User: The target is the Retrotransposon Copia-like N-terminal domain-containing protein from Magnoliopsida, and the binder is a small designed protein.
Target: MAALNPSTLIEYLAGIETLNGSNFSDWKQKIDITLGILDLDLALCEDEPPKPNNESTTEQKAKYTKWKMSNRMSLMIMKGSIGKTIRGVIPDEYNAKSFMSNVHEQFVGPTKALANL
Starting binder: SLEELEKELEEVEEKINLVIIRATLLAILMKRNIDNNEILDDEEYEWKEIIMKKYFKNYIKLFKESQKLKEKIKKEKEK

In silico complex, binder last:
């Protein structure tokens, strides 16, 4: 197995593949891999931890900060990869996990109007 | 030993590759959002700056470590 060239990996993950009616699974896979590589996937995996106070440990404070960063940045990355037509029908959310659920609903949920295109 | 030093250098070089991938990928994705006229709010800008600064500091640390290992390997080969 040859070592992966950084340029090749970057081109694969950052390719101009915007979400459309036929590529949700591929889009989600690339998003999940991209966020994992960037260490920005925490908010898609876990709910918001309790807000820290003066009694919180250093580890608890760091996890909260990491979660907040992950939440905001993953939303930005996901939204930037969704075409304007499709984005207009996806309910907006502050919570990245909820936003991904809304995207998923548009393609595999009961209303799945976009998946039929 | 020379074998141990060479393995350690390989591991550092893999970490350097990862930080390069991270920094470049994030920069490309941020540019895509800007090109698509997404409004970059203050919080997103601040997080991007924090993340990029962390990647840069990590790159510098790893680069210095790799140079030290290369010098140790060179000296070991001269024995």
């Amino acid at each position: 197995m040859a070592a992966l060239n950084p340029s090749t990996l970057i081109e694969y993950l950052a390719g101009i593949e915007t979400l459309n009616g036929s590529n949700f699974s591929d889009w989600k896979q690339k998003i999940d891999i991209t966020l994992g590589i960037l260490d920005l996937d925490l908010a898609l995996c876990e709910d918001e931890p309790p807000k820290p106070n003066n009694e919180s440990t250093t580890e608890q404070k760091a996890k909260y900060t990491k979660w907040k960063m992950s939440n905001r940045m993953s939303l930005m990355i996901m939204k930037g990869s969704i075409g304007k037509t499709i984005r207009g029908v996806i309910p907006d959310e502050y919570n990245a996990k909820s936003f991904m659920s809304n995207v998923h609903e548009q393609f595999v949920g009961p209303t799945k109007a976009l998946a039929n295109l | 030993s020379l074998e141990e030093l060479e393995k350690e250098l390989e591991e550092v070089e893999e970490k350097i590759n990862l930080v390069i991938i991270r920094a470049t990928l994030l920069a490309i994705l941020m540019k895509r959002n800007i090109d698509n006229n997404e409004i970059l709010d203050d919080e997103e800008y601040e997080w991007k700056e924090i993340i990029m600064k962390k990647y840069f500091k990590n790159y510098i640390k790893l680069f210095k470590e790799s140079q030290k290992l290369k010098e140790k390997i060179k000296k070991e080969k001269e024995k």
The structures and the effect of each change are computed, inferred from a model's view of the interface, and not measured. The first step makes three changes to the binder: M to R at position 30, E to D at position 38 and I to V at position 51. Might this variant be expected to bind the target more poorly?

Reply: Yes, much poorer binding is predicted, so the starting design stays the running best. There, M30 in helix 1 sits against target M76, E38 in the loop forms a salt bridge with target R87, and I51 in helix 2 rests on target M69 and M73. The variant has no reliable predicted pose, so its new contacts can't be read. One plausible factor is R30, which brings a charge to a spot where a greasy side chain met a methionine.

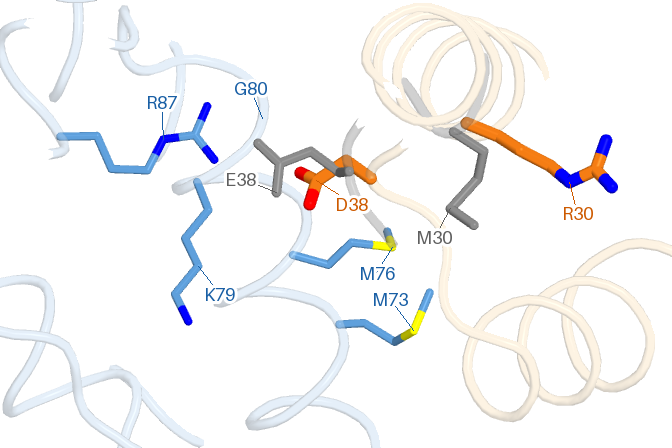
M to R at position 30 and E to D at position 38, with the old side chains gray, the new ones orange and target M73, M76, K79, G80 and R87 blue; the variant is laid onto the earlier design's pose. Dashes in these pictures mark polar contacts in a single prediction; the discussion ignores those that don't recur across predictions.

User: The next step changes T to N at position 24, E to V at position 38 and W to D at position 47. Does this make the binder–target association less stable?

Reply: No, the association is predicted to become more stable, and all three changes carry forward into the running best. In helix 1, T24 touched target I10, and N24 now only grazes it. In the loop, V38 gives up the salt bridge with target R87 but lies against K79, G80 and R87. In helix 2, W47 covered T65, K68, M69, R72 and M73; D47 keeps M69 and M73 and forms a salt bridge with R72, while the binder's D41 loses its own. Nearby, L25 and I28 gain contact with target I10. The opposite charges of D47 and R72 may help, but the contacts don't show which change matters most.

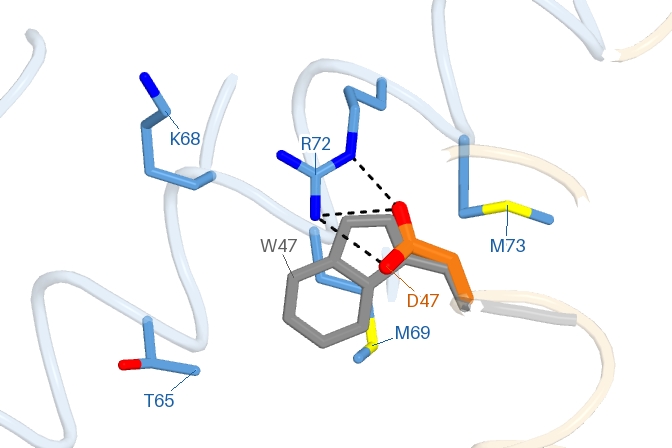
W to D at position 47, beside target T65, K68, M69, R72 and M73.

User: From there, the changes are L to T at position 25, R to Y at position 32 and V to A at position 38. Gain, loss or no change?

Reply: A large loss is predicted, and the running best is kept. In it, L25 in helix 1 nestles among target I10, L13, I37 and L38. R32, further along that helix, hydrogen-bonds to the backbone of G15, I77 and G80, and V38 covers K79, G80 and R87. The variant's pose is too uncertain to show what replaces these. T25 is smaller and more polar than leucine, which probably suits that greasy pocket less well.

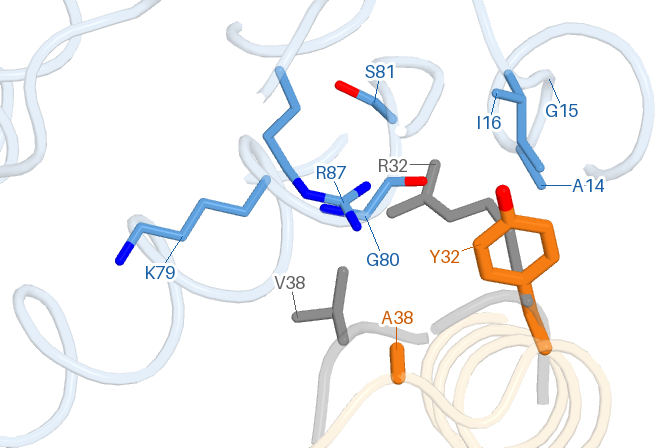
R to Y at position 32 and V to A at position 38, near target A14, G15, I16, K79, G80, S81 and R87; the variant is laid onto the earlier design's pose.

User: Next come L to V at position 26, E to L at position 44 and D to N at position 47. Might this variant be expected to bind more poorly?

Reply: Yes, far poorer binding is predicted, and none of the changes is kept. V26 in helix 1 still touches target L38, and L44 in helix 2 still touches M76. N47 keeps M69 and M73 but loses the salt bridge with target R72, and elsewhere the binder's L29 comes away from A14. A neutral amide can't replace aspartate's charge, which may explain part of the drop.

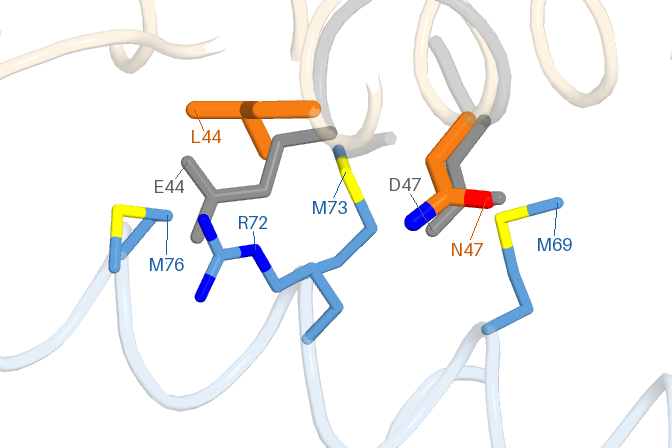
D to N at position 47 and E to L at position 44, near target M69, R72, M73 and M76.

User: What about L to R at position 26, L to M at position 29 and D to Y at position 47? Does the association become less stable?

Reply: Yes, much less stable by prediction, so the running best stands. There, L26 touches target L38, L29 in helix 1 fits against A14 and I77, and D47 pairs with R72. No trustworthy pose emerges for the variant. R26 places a charge beside a leucine, a likely mismatch, though the three changes can't be separated.

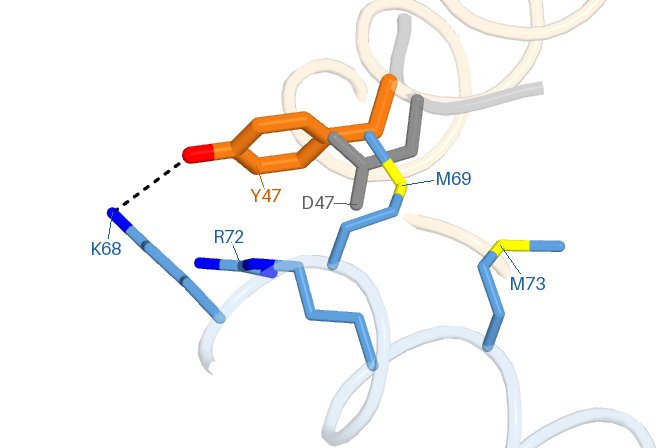
D to Y at position 47, near target K68, M69, R72 and M73.

User: Now R to N at position 22, L to I at position 25 and Y to F at position 55. Gain, loss or no change?

Reply: Loss, and a large one, is predicted; the running best is unchanged. Its R22, in helix 1, hydrogen-bonds to the backbone of target I37, and its Y55, in helix 2, does the same to L38. L25 lies between them in space of its own, against I10, L13, I37 and L38. The variant's contacts can't be read with confidence. F55 has no hydroxyl, so it can't make tyrosine's hydrogen bond, a probable contributor to the loss.

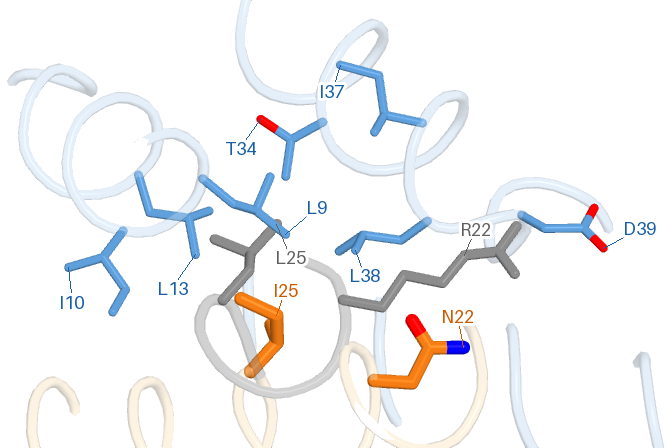
L to I at position 25 and R to N at position 22, near target L9, I10, L13, T34, I37, L38 and D39.

User: The following step has N to Y at position 24, L to M at position 25 and N to L at position 37. Is poorer binding to be expected?

Reply: Yes, much poorer binding is predicted, and the changes are dropped. In the running best, N24 only brushes target I10, L25 fills its greasy site, and N37 in the loop lies at the edge of K84 and R87. The variant settles into no dependable pose. Y24 is much bulkier than asparagine and may be hard to accommodate, but that is an inference, not something the contacts show.

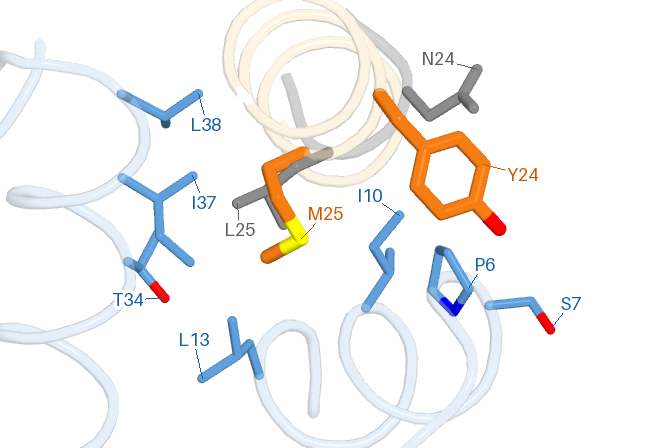
L to M at position 25 and N to Y at position 24, near target P6, S7, I10, L13, T34, I37 and L38; the variant is laid onto the earlier design's pose.

User: Next, L to A at position 25, L to D at position 29 and V to I at position 38. Does this make the association less stable?

Reply: Yes, the prediction is a far less stable association, and the running best remains. L25 and L29 are both greasy contacts there, the first with target I10, L13, I37 and L38, the second with A14 and I77. V38 covers K79, G80 and R87. The new arrangement can't be modelled reliably. D29 would put a negative charge against nonpolar residues, which probably hurts.

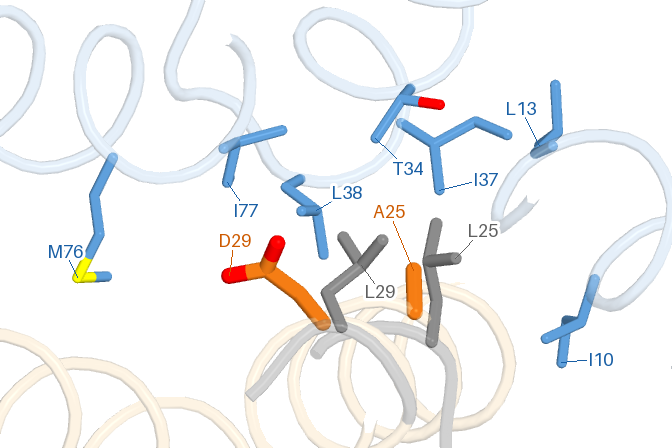
L to A at position 25 and L to D at position 29, near target I10, L13, T34, I37, L38, M76 and I77; the variant is laid onto the earlier design's pose.

User: Then R to W at position 22, N to D at position 33 and N to W at position 36. Gain, loss or no change?

Reply: A large loss is predicted, with nothing carried forward. All three original side chains, on helix 1, hydrogen-bond to target backbone: R22 to I37, N33 to M76, and N36 to G80 and I82. The variant has no pose firm enough to show which bonds survive. W36 is far larger than asparagine, so crowding is a reasonable suspicion.

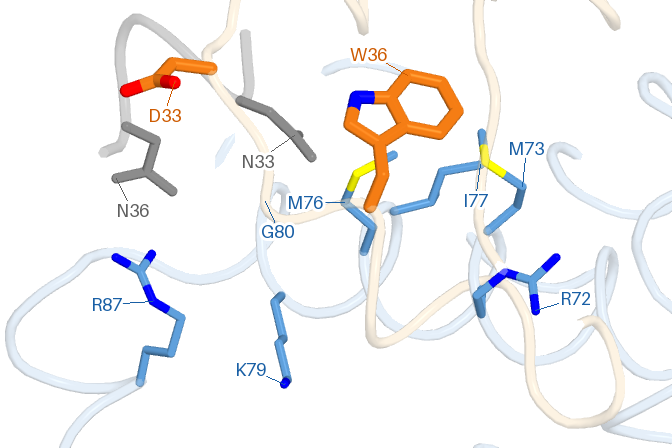
N to W at position 36 and N to D at position 33, near target R72, M73, M76, I77, K79, G80 and R87; the variant is laid onto the earlier design's pose.

User: The next step is N to A at position 33, N to D at position 37 and D to F at position 47. Might it be expected to bind more poorly?

Reply: No, better binding is predicted, and all three changes join the running best. A33 gives up the hydrogen bond to the backbone of target M76 but still touches that residue. D37 gains a salt bridge with K84, where N37 made almost no contact. F47 spreads over K68, M69, R72 and M73; it can't keep D47's salt bridge with R72, but the binder's D41 and E43 now pair with R72, and E43 also with K68. The added charge pairing is a likely help, though no single change can claim the gain.

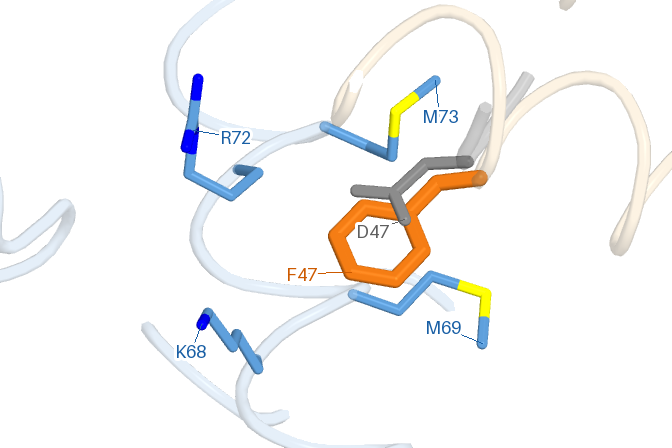
D to F at position 47, near target K68, M69, R72 and M73.

User: On this new running best, take R to K at position 22, N to E at position 36 and E to V at position 44. Is the association less stable?

Reply: Yes, it is predicted to be less stable, so the changes are not kept. K22 holds the same contacts as R22, including the hydrogen bond to the backbone of target I37. E36 loses the side-chain hydrogen bonds to the backbone of G80 and I82, although its own backbone still bonds to R87. V44 loses the salt bridge with R72, and D41's bridge to R72 goes too. Less charge pairing around R72 may be part of the cause.

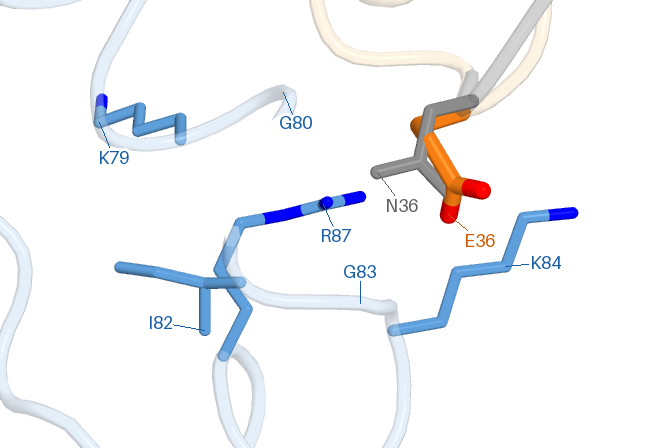
N to E at position 36, near target K79, G80, I82, G83, K84 and R87.

User: How about M to F at position 30, L to K at position 40 and F to Y at position 47: gain, loss or no change?

Reply: Loss is the prediction, and the running best stays. F30 still meets target M76, but K40, in the loop, drops the contact L40 made there. Y47 shifts to R72, M73 and M76, leaving K68 and M69. The binder's D41 loses its salt bridge with R72 and E43 its bridge with K68, while E46 gains one with R72. Lysine's charge is probably a poor match for the methionine that L40 touched.

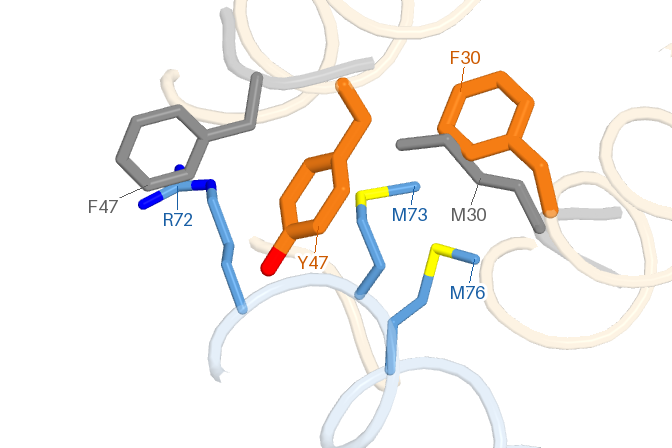
F to Y at position 47 and M to F at position 30, near target R72, M73 and M76; the old binder is laid onto the new pose.

User: Now N to W at position 24, N to W at position 36 and D to M at position 41. Is poorer binding expected?

Reply: Yes, far poorer binding is predicted, and the changes are discarded. W24 stays on target I10. W36 touches T18, G80, S81, I82 and G83, yet loses the side-chain hydrogen bonds N36 made to the backbone of G80 and I82. In the loop, M41 loses the salt bridge with R72, since it carries no charge. That loss may matter, and W36's wider contact evidently doesn't make up for the whole set.

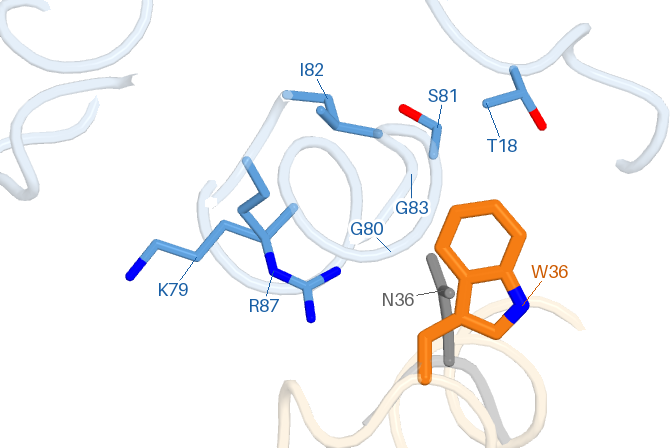
N to W at position 36, near target T18, K79, G80, S81, I82, G83 and R87.

User: The next changes are D to M at position 37, E to V at position 44 and Y to H at position 55. Does the association become less stable?

Reply: Yes, much less stable by prediction, and the running best is retained. None of the three new side chains keeps a steady target contact. Gone are D37's salt bridge with target K84, E44's with R72, and Y55's hydrogen bond to the backbone of L38. E46 picks up a bridge to R72, but D41 loses one. Neutral side chains at 37 and 44 can't pair with those positive residues, a likely part of the drop.

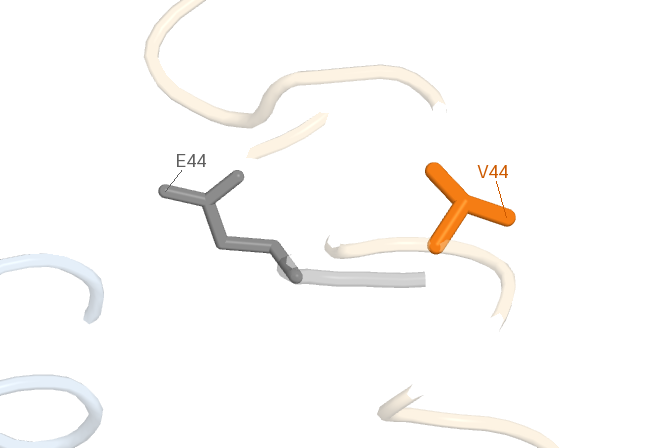
E to V at position 44, with no target residue close enough to be drawn; the old binder is laid onto the new pose.

User: Consider L to V at position 25, A to H at position 33 and E to V at position 44. Gain, loss or no change?

Reply: Loss is predicted, and nothing is carried forward. V25 keeps target I10, L13 and L38 and adds A14, so its contacts don't account for the result. H33 leaves M76 and barely reaches G80. V44 touches R72, M73 and M76 but has no charge to pair with R72, which may cost more than the added contact returns.

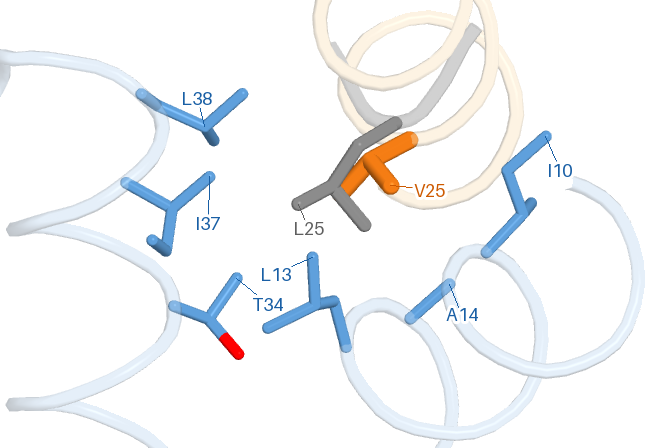
L to V at position 25, near target I10, L13, A14, T34, I37 and L38.

User: Next, L to F at position 40, E to A at position 43 and F to W at position 47. Might this bind more poorly?

Reply: Yes, poorer binding is predicted, and the running best holds. F40 widens its contact to target R72, L75 and M76. A43, in helix 2, touches M76 but loses E43's salt bridges with K68 and R72. W47 keeps only M73 of the four residues F47 covered. Losing glutamate's charge beside two positive residues is a plausible reason.

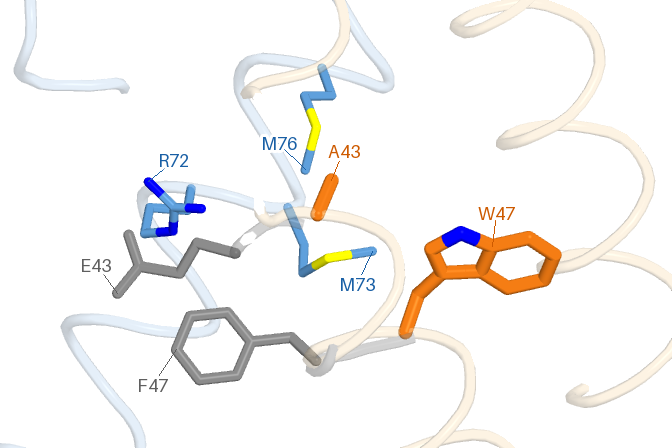
F to W at position 47 and E to A at position 43, near target R72, M73 and M76; the old binder is laid onto the new pose.

User: And M to L at position 30, R to T at position 32 and N to I at position 36: is the association less stable?

Reply: Yes, a less stable association is predicted, so the changes are not kept. L30 hardly reaches target M76. T32 keeps I16 but loses R32's hydrogen bonds to the backbone of A14, I77 and G80. I36 touches I16 and G80 without N36's side-chain hydrogen bonds to G80 and I82. Isoleucine's side chain can't hydrogen-bond at all, and that lost polar contact probably counts.

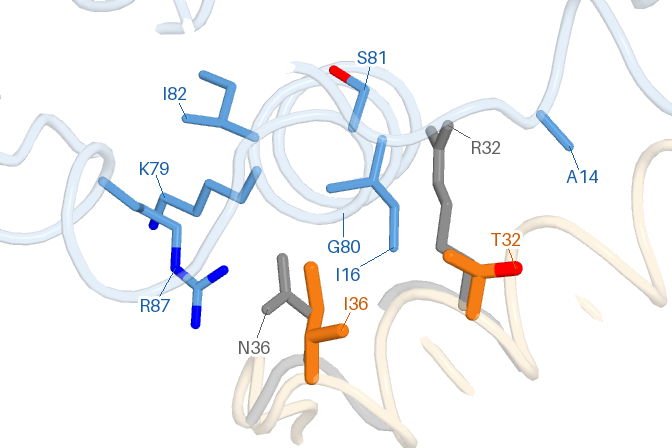
N to I at position 36 and R to T at position 32, near target A14, I16, K79, G80, S81, I82 and R87.

User: Then R to K at position 22, L to F at position 29 and V to G at position 38. Gain, loss or no change?

Reply: Loss is predicted, and the running best is unchanged. K22 still touches target I37 but no longer hydrogen-bonds to its backbone. F29 swaps A14 for I16 and T34 while keeping I77. G38 has no side chain to cover K79, so that contact disappears, perhaps part of the loss. N17 gains contacts with L4 and P6, without rescuing the variant.

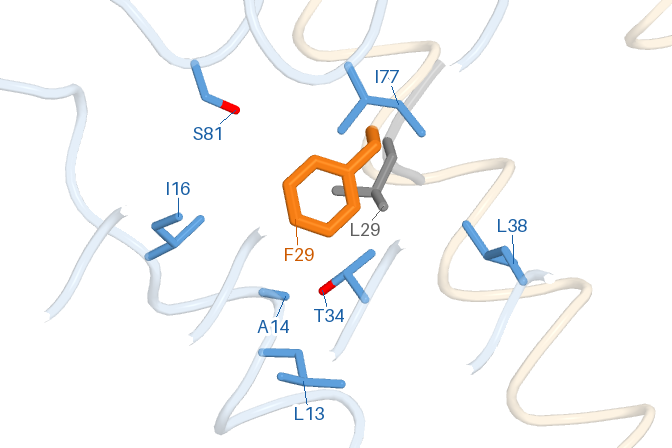
L to F at position 29, near target L13, A14, I16, T34, L38, I77 and S81.

User: Now L to N at position 26, V to Y at position 38 and I to M at position 51. Is poorer binding expected?

Reply: Yes, poorer binding is predicted, and the changes are dropped. N26 loses L26's light touch on target L38, L40 and M73. Y38 reaches M76, K79, G80 and R87, more than V38 does, while M51 moves from M69 to L40. Elsewhere, R32 and N36 lose hydrogen bonds to the backbone of G80 and I82. Polar N26 may suit its greasy surroundings less well, but the contacts leave the cause open.

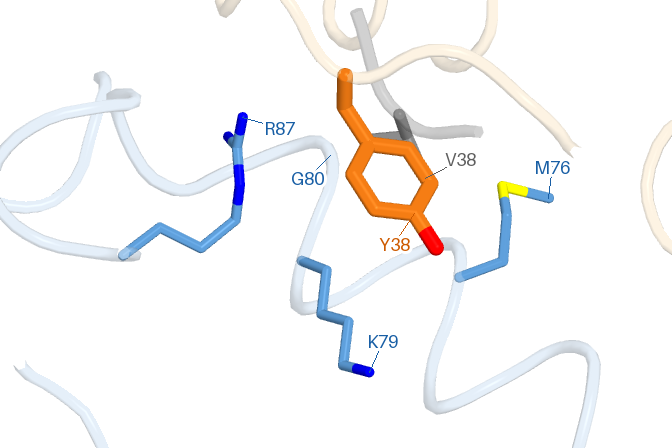
V to Y at position 38, near target M76, K79, G80 and R87.

User: Which design is best overall, and what does this target want from a binder?

Reply: The best is the design that took on A33, D37 and F47, on top of N24 and V38. It is predicted to be far better than the start.
Best design: SLEELEKELEEVEEKINLVIIRANLLAILMKRAIDNDVILDDEEYEFKEIIMKKYFKNYIKLFKESQKLKEKIKKEKEK

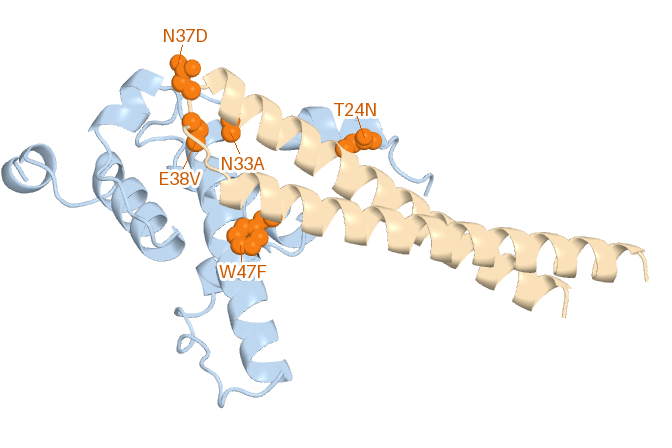
The whole complex, target pale blue and binder pale orange, with the side chains that differ from the start as orange spheres.

User: What should a designer take from this?

Reply: The changes came in threes, so these are leanings, not proofs. The predictions favor a greasy face on helix 1: leucine at 25 and 29 against target I10, L13, A14, L38 and I77, and methionine at 30 against M76. Every replacement tried there sits in a losing set. Small residues fit at 24 and 33, where N24 and A33 belong to the best design and larger ones fare worse.

They also favor keeping the side chains that hydrogen-bond to target backbone: R22 to I37, R32 to A14, I77 and G80, N36 to G80 and I82, and Y55 to L38. Even lysine at 22 appears only in losing sets.

Negative charge suits the target's positive residues: D37 for K84, D41 and E44 for R72, and E43 for K68 and R72. Among them, F47 is the favored side chain over K68, M69, R72 and M73. Aspartate there also came with an improvement earlier, but tyrosine and tryptophan did not. In the loop, V38 and L40 are best left alone, since both smaller and larger residues at 38, and both lysine and phenylalanine at 40, come with losses.

What to avoid is charge against the greasy face, loss of the acidic residues near K68, R72 and K84, and bulk added for its own sake: W36 and Y38 touch more of the target, yet their variants are predicted to bind less well.